Target, a DUF2750 domain-containing protein from Bacillales: MKFIKKFVNKYFSNDMDIFADRLGYCTWSEAKADTFHIFIQPPDLDWYITKLPDNSWAVWNEEGYSPFAFQIFPTWYEAIRTLRNVFEEGNIPEEYWGPEGYENGDDPFSKLPDKSKKIKF

Starting binder, a 118-residue nanobody: EVQLLESGGGEVQPGGSLRLSCAASGFPISGYSMHWYRQAPGKQREWVSTISKTGRITYAESVKGRFTISRDNAKNTLYLQMSSLRAEDTAVYYCARIKVSGGFELVWGQGTLVTVKP

Predicted structure:
Amino acid sequence: MKFIKKFVNKYFSNDMDIFADRLGYCTWSEAKADTFHIFIQPPDLDWYITKLPDNSWAVWNEEGYSPFAFQIFPTWYEAIRTLRNVFEEGNIPEEYWGPEGYENGDDPFSKLPDKSKKIKF
Amino acid sequence: EVQLLESGGGEVQPGGSLRLSCAASGFPISGYSMHWYRQAPGKQREWVSTISKTGRITYAESVKGRFTISRDNAKNTLYLQMSSLRAEDTAVYYCARIKVSGGFELVWGQGTLVTVKP
């Protein structure tokens, strides 16, 4: 079973706009549109990858306090592979893995995500 | 500097109890998922339990109903209350957190040895 968090319930909007600015976006609404949920680390820690305006990719989660720490990768494939390693090292059950931006049968390790296929919460 | 220091390990008979502590410094544990792992001799590191930033808790199936994770945010300390201990619980126990800006590796304490005598 997946735990799905709602950003609005956890954060003041000003704090998330500051985080968005560090990612290179004017607002969180813009950054959120380019943000893909990847997996849940039980019980409720969500892991994300955000496509940045310079076409790099930021990996982050909601630990600590906004503005959150993130790490930038030049390609989606480096970012998603890194998260897969984190997932496997944590011995997390496979049901918690679920990269957004794909249709059934797509392979996130060989295909870029499509923001039009994200699940709205 | 992020540091974690485990304590409370020792020798115990089967069916006994121990309480492990992990004193954290350099960050407030209230903002992070905190984990217990263990490593038995000759085996790979095994996840035991997690308490999340929001206070929600999960356990490995092998310890459910016997171990209780908790934290005291004011003392910046994580706990693992272990009961109904078995020989297979013998291991070095570690507390940990993940460090995103440092390459996604777990930051570990030195560990504390728990020995359950046969």

In the starting model, the binder's CDR1 lies along the target loop containing E63, G64 and Y65, while CDR2 mainly meets target P43 and D44. CDR3 rests on a largely hydrophobic patch that includes target strand residues W47, V59 and F73 and helix residue V86. Numbering is sequential along each chain and follows no antibody scheme.

All structures and binding outcomes here come from computation, not experiment.

## Step 1: R56W

There is reason to expect that R56W makes binding weaker. In CDR2, R56 lies against target P43 and D44, whereas the tryptophan variant cannot be placed reliably. A bulky ring may fit poorly beside this loop, but there are no dependable contacts to confirm it. The starting sequence remains the working design.

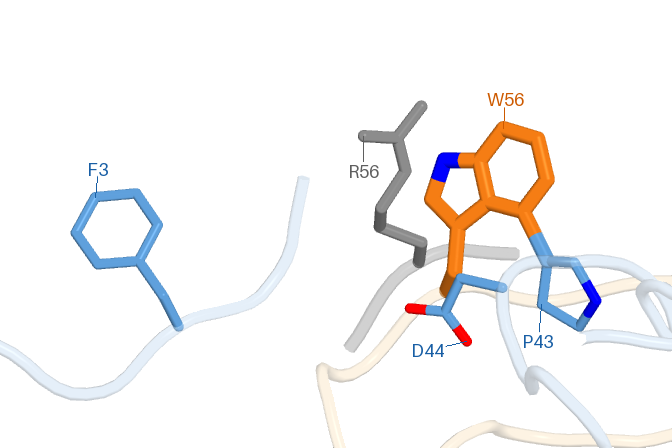
R56W near target F3, P43 and D44, with the old side chain gray, the new one orange and target residues blue. Dashes in these pictures mark polar contacts in a single prediction; the text goes by what most predictions agree on, which may be fewer bonds.

## Step 2: S30W

S30W yields a binder predicted to grip the target about as firmly as the working design. Serine and tryptophan both hydrogen-bond to target Y65 from this CDR1 position, so the larger side chain appears to add little. S30 stays.

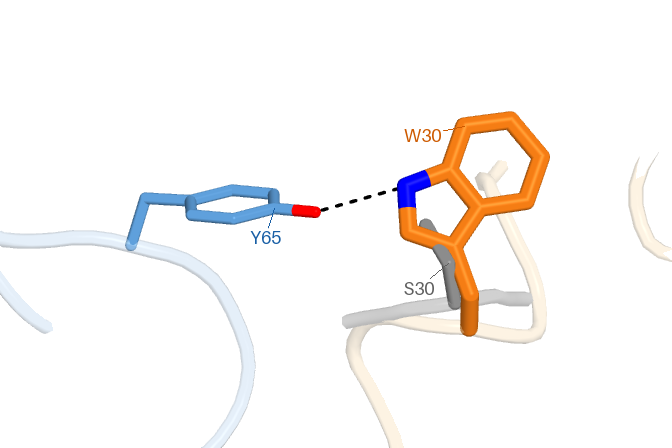
S30W beside target Y65.

## Step 3: G31A

The G31A variant is predicted to perform far better than the working design. This CDR1 residue keeps its backbone hydrogen bond to the backbone of target G64 and now also packs against G64 and Y65. The added methyl group probably fills space against the loop, outweighing the loss of binder S30's hydrogen bond to Y65. G31A is carried forward.

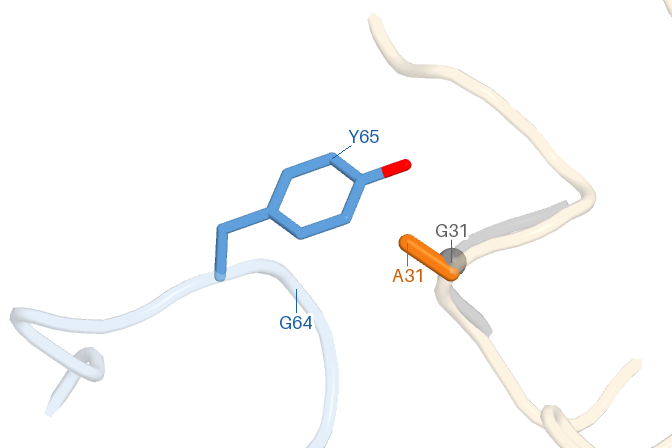
G31A with target G64 and Y65.

## Step 4: S33R

Introduced into the working design, S33R produces a large loss in predicted binding. S33 in CDR1 hydrogen-bonds to target E63 through both backbone and side chain. With arginine, no trustworthy bound arrangement emerges. Its charge complements glutamate, but it may be too long for a place that suits a small hydroxyl. S33 is retained.

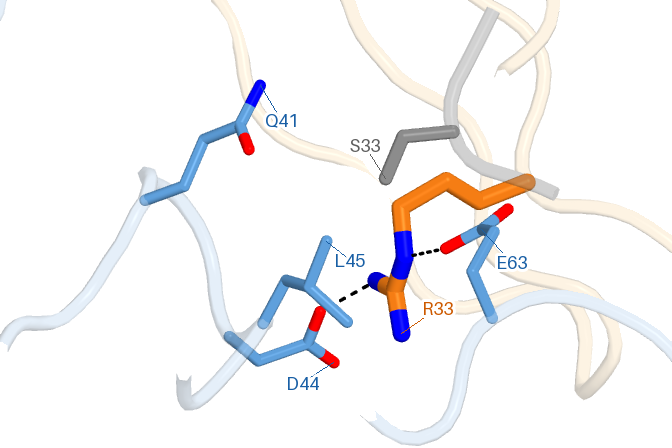
S33R with target Q41, D44, L45 and E63.

## Step 5: F104I

F104I is expected to make binding much stronger. Like phenylalanine, isoleucine at this CDR3 position touches target W47, V59, Q71, F73 and V86, but it exchanges T82 for L83. In the binder framework, Y37 gains packing and a hydrogen bond to the backbone of target G90, and the backbone of the binder's own W47 bonds to target N91.

The smaller, branched side chain may let the nanobody settle closer to the helix while still covering the hydrophobic patch. F104I joins the working design.

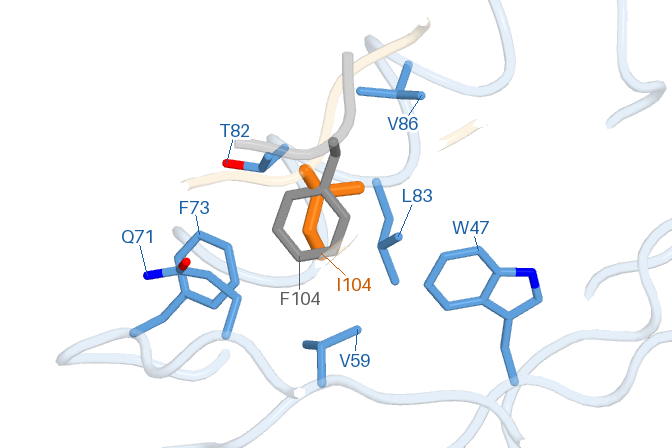
F104I among target W47, V59, Q71, F73, T82, L83 and V86.

## Step 6: T54H

T54H gives a binder whose modelled grip is about as firm as before. In CDR2, threonine's hydrogen bond to target D44 gives way to histidine packing against the same residue, apparently an even trade. T54 stays.

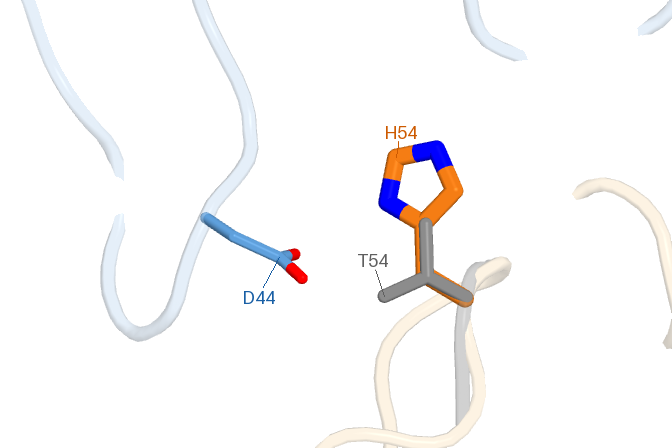
T54H beside target D44.

## Step 7: R56N

The R56N variant is predicted to perform on par with the working design. At this stage, binder R56 contacts target P43 and D44 and forms a salt bridge with the latter. Asparagine keeps the P43 contact and hydrogen-bonds to D44. A neutral polar group thus seems sufficient here, although tryptophan is disfavored. R56 is kept.

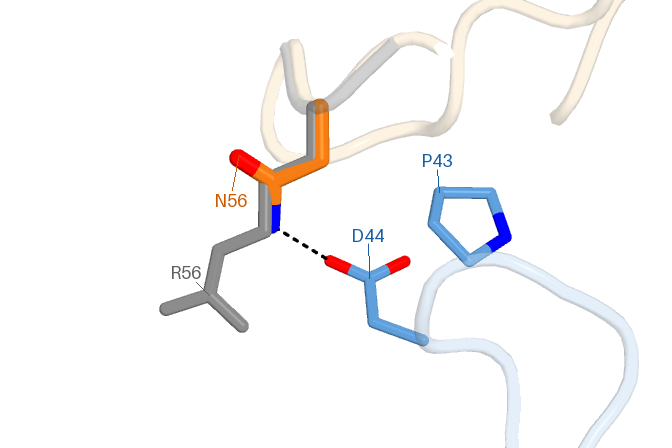
R56N with target P43 and D44.

## Step 8: L106W

In the working design, L106W produces a gain in computed binding. Leucine at this CDR3 position touches only target E89. Tryptophan spreads across V86, E89 and G90 and hydrogen-bonds to the V86 backbone. Its broad ring and NH donor plausibly suit this end of the helix, even though binder W47 loses its bond to target N91 and binder I104 leaves target L83. L106W is carried forward.

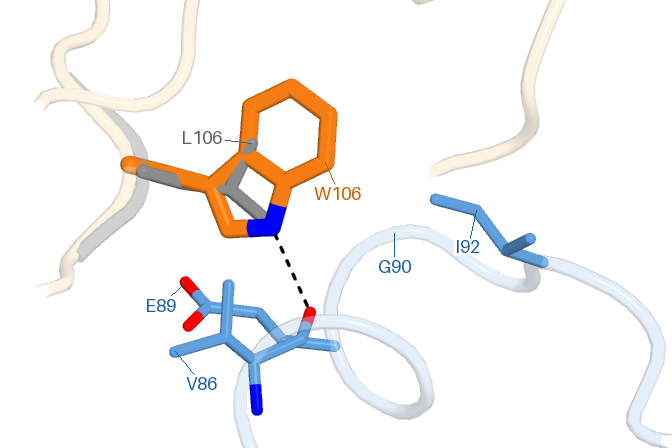
L106W with target V86, E89, G90 and I92.

## Step 9: G103K

There is reason to expect that G103K makes binding neither stronger nor weaker. The backbones of CDR3 residues G102 and G103 hydrogen-bond to target Q71. With lysine, those bonds disappear and K103 only grazes Q71, but the backbone of binder I104 bonds to it instead, perhaps compensating. G103 stays.

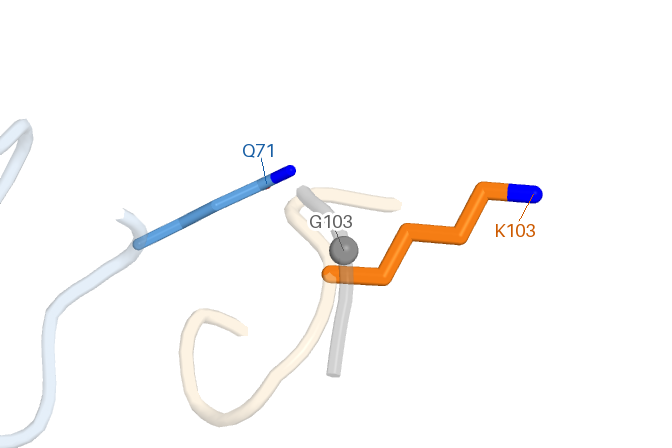
G103K beside target Q71.

## Step 10: V100I

V100I yields a binder predicted to hold the target about as firmly as the working design. Valine in CDR3 sits against target W47, A69 and F70. Isoleucine also reaches W60 and Q71, and binder I104 regains target L83. The contacts do not explain why this wider packing brings no benefit. V100 is retained.

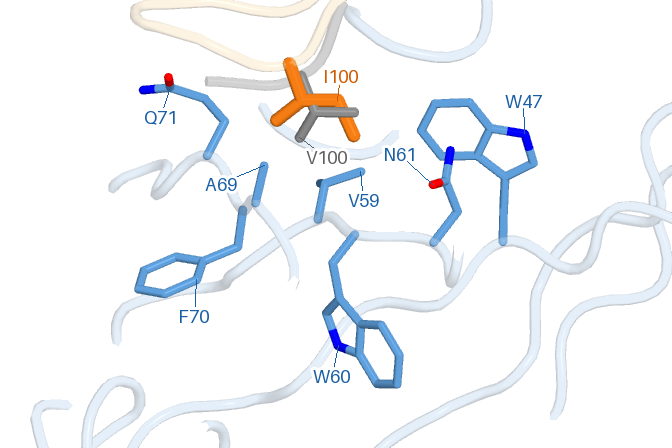
V100I among target W47, V59, W60, N61, A69, F70 and Q71.

## Step 11: W106Q

The W106Q variant performs far worse than the working design in the prediction. Glutamine makes no lasting target contact, giving up tryptophan's hydrogen bond to V86 and its packing across V86, E89 and G90. Binder Y37 also loses target G90, and binder I98 loses target V86. The large ring seems to support neighboring contacts in a way that a flexible amide cannot. W106 stays.

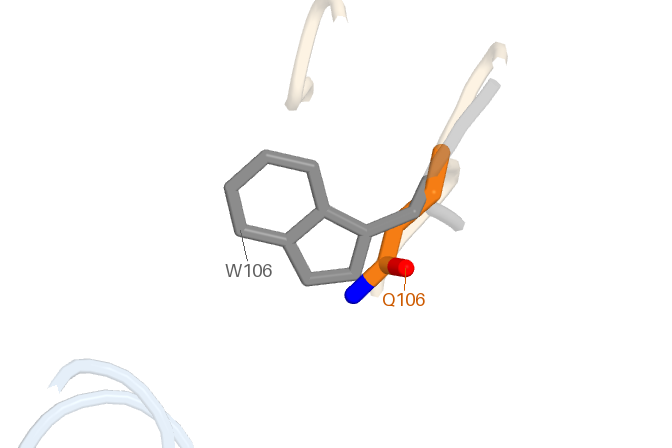
W106Q, with the old binder laid onto the new pose and no target residue close enough to draw.

## Step 12: Y32E

Introduced into the working design, Y32E produces a loss in predicted binding. Tyrosine in CDR1 lies against target E63 and G64. Glutamate keeps only the E63 contact and brings like charges together. Repulsion and reduced packing are likely causes, which a new contact between binder K53 and E63 does not offset. Y32 is kept.

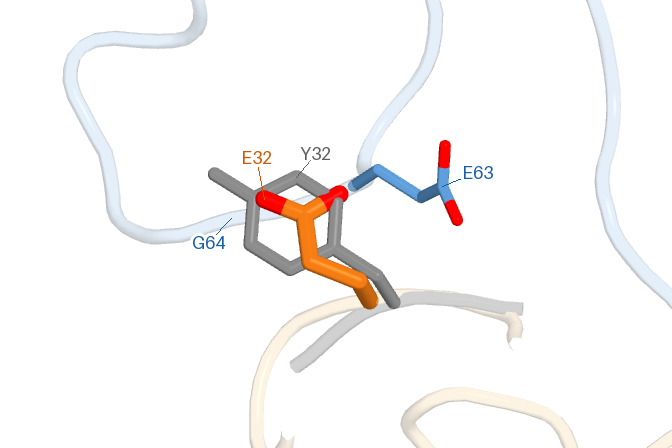
Y32E with target E63 and G64.

## Step 13: A31V

A31V is expected to leave binding essentially unchanged. Valine preserves alanine's backbone hydrogen bond to target G64 and its packing against G64 and Y65. A methyl group may already supply most of what this CDR1 position can use. A31 stays.

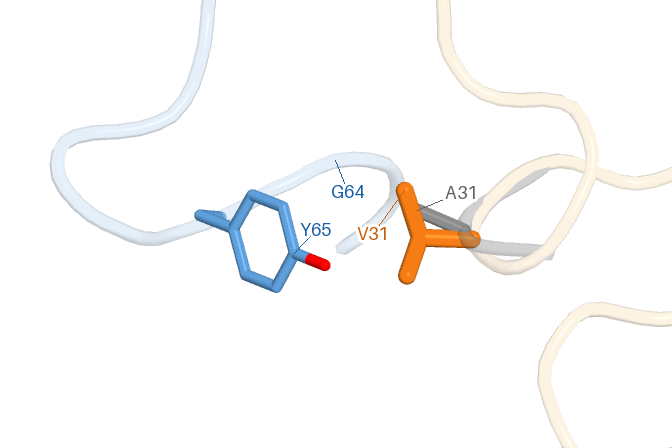
A31V with target G64 and Y65.

## Step 14: A31K

A31K gives a binder with much the same predicted grip as the working design. Lysine also preserves alanine's contacts with target G64 and Y65. Elsewhere, binder K53 and W108 lose hydrogen bonds to target G64 and E89, respectively, and binder I104 loses contact with target W47. Why these losses cost so little is unclear. A31 is retained.

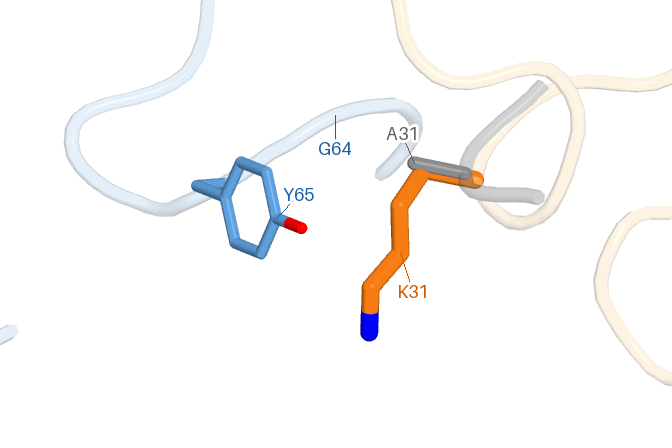
A31K beside target G64 and Y65.

## Step 15: S52K

The S52K variant is predicted to perform worse than the working design. Serine in CDR2 touches target P43 and hydrogen-bonds to D44. Lysine packs against both, bonds to the D44 backbone and forms a salt bridge with its side chain. However, binder H35 and T54 lose their hydrogen bonds to target Q41 and D44, respectively. The long side chain may disrupt a polar network worth more than the salt bridge. S52 stays.

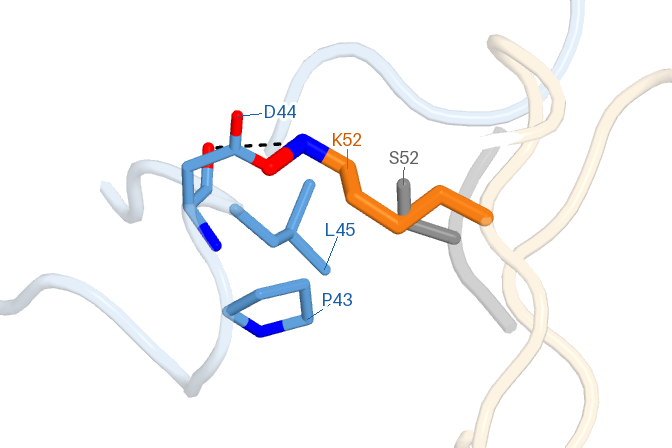
S52K with target P43, D44 and L45.

## Step 16: S30N

In the working design, S30N produces no net change in computed binding. By now, serine at this CDR1 position only brushes target Y65, and asparagine does the same, suggesting a peripheral role. S30 is kept.

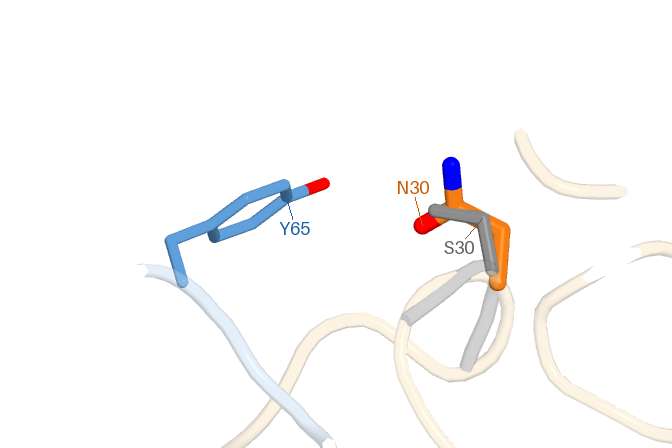
S30N beside target Y65.

## The resulting design

The best design overall carries G31A, F104I and L106W. It is predicted to bind far better than the start, and its interface is modelled with confidence.

Final sequence: EVQLLESGGGEVQPGGSLRLSCAASGFPISAYSMHWYRQAPGKQREWVSTISKTGRITYAESVKGRFTISRDNAKNTLYLQMSSLRAEDTAVYYCARIKVSGGIEWVWGQGTLVTVKP

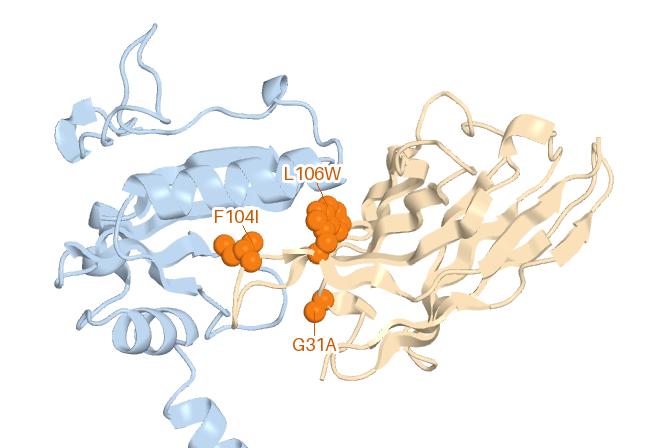
The whole final complex, with the target pale blue, the binder pale orange and side chains that differ from the start as orange spheres.

## What this target wants from a binder

In CDR3, the predictions favor hydrophobic side chains matched to the local shape. Branched isoleucine is preferred to phenylalanine at 104, against target W47, V59 and F73. At 106, tryptophan covers the target helix better than leucine and far better than glutamine, with framework Y37 and W108 also engaging that helix. Valine and isoleucine serve equally at 100.

Against target E63 to Y65, the predictions favor a side chain at binder position 31, where alanine suffices and valine or lysine does as well. They also favor aromatic Y32 and small, hydrogen-bonding S33. Near target P43 and D44, small polar S52 is preferred, while binder positions 54 and 56 accept histidine and asparagine, respectively. Binder positions 30 and 103 tolerate the substitutions tried.

The changes to avoid are a negative charge at binder position 32, long basic side chains at 33 or 52, tryptophan at 56 and loss of the ring at 106. Although these target loops are acidic, none of the added positive charges improves predicted binding, and close fit with intact hydrogen bonds appears to matter more.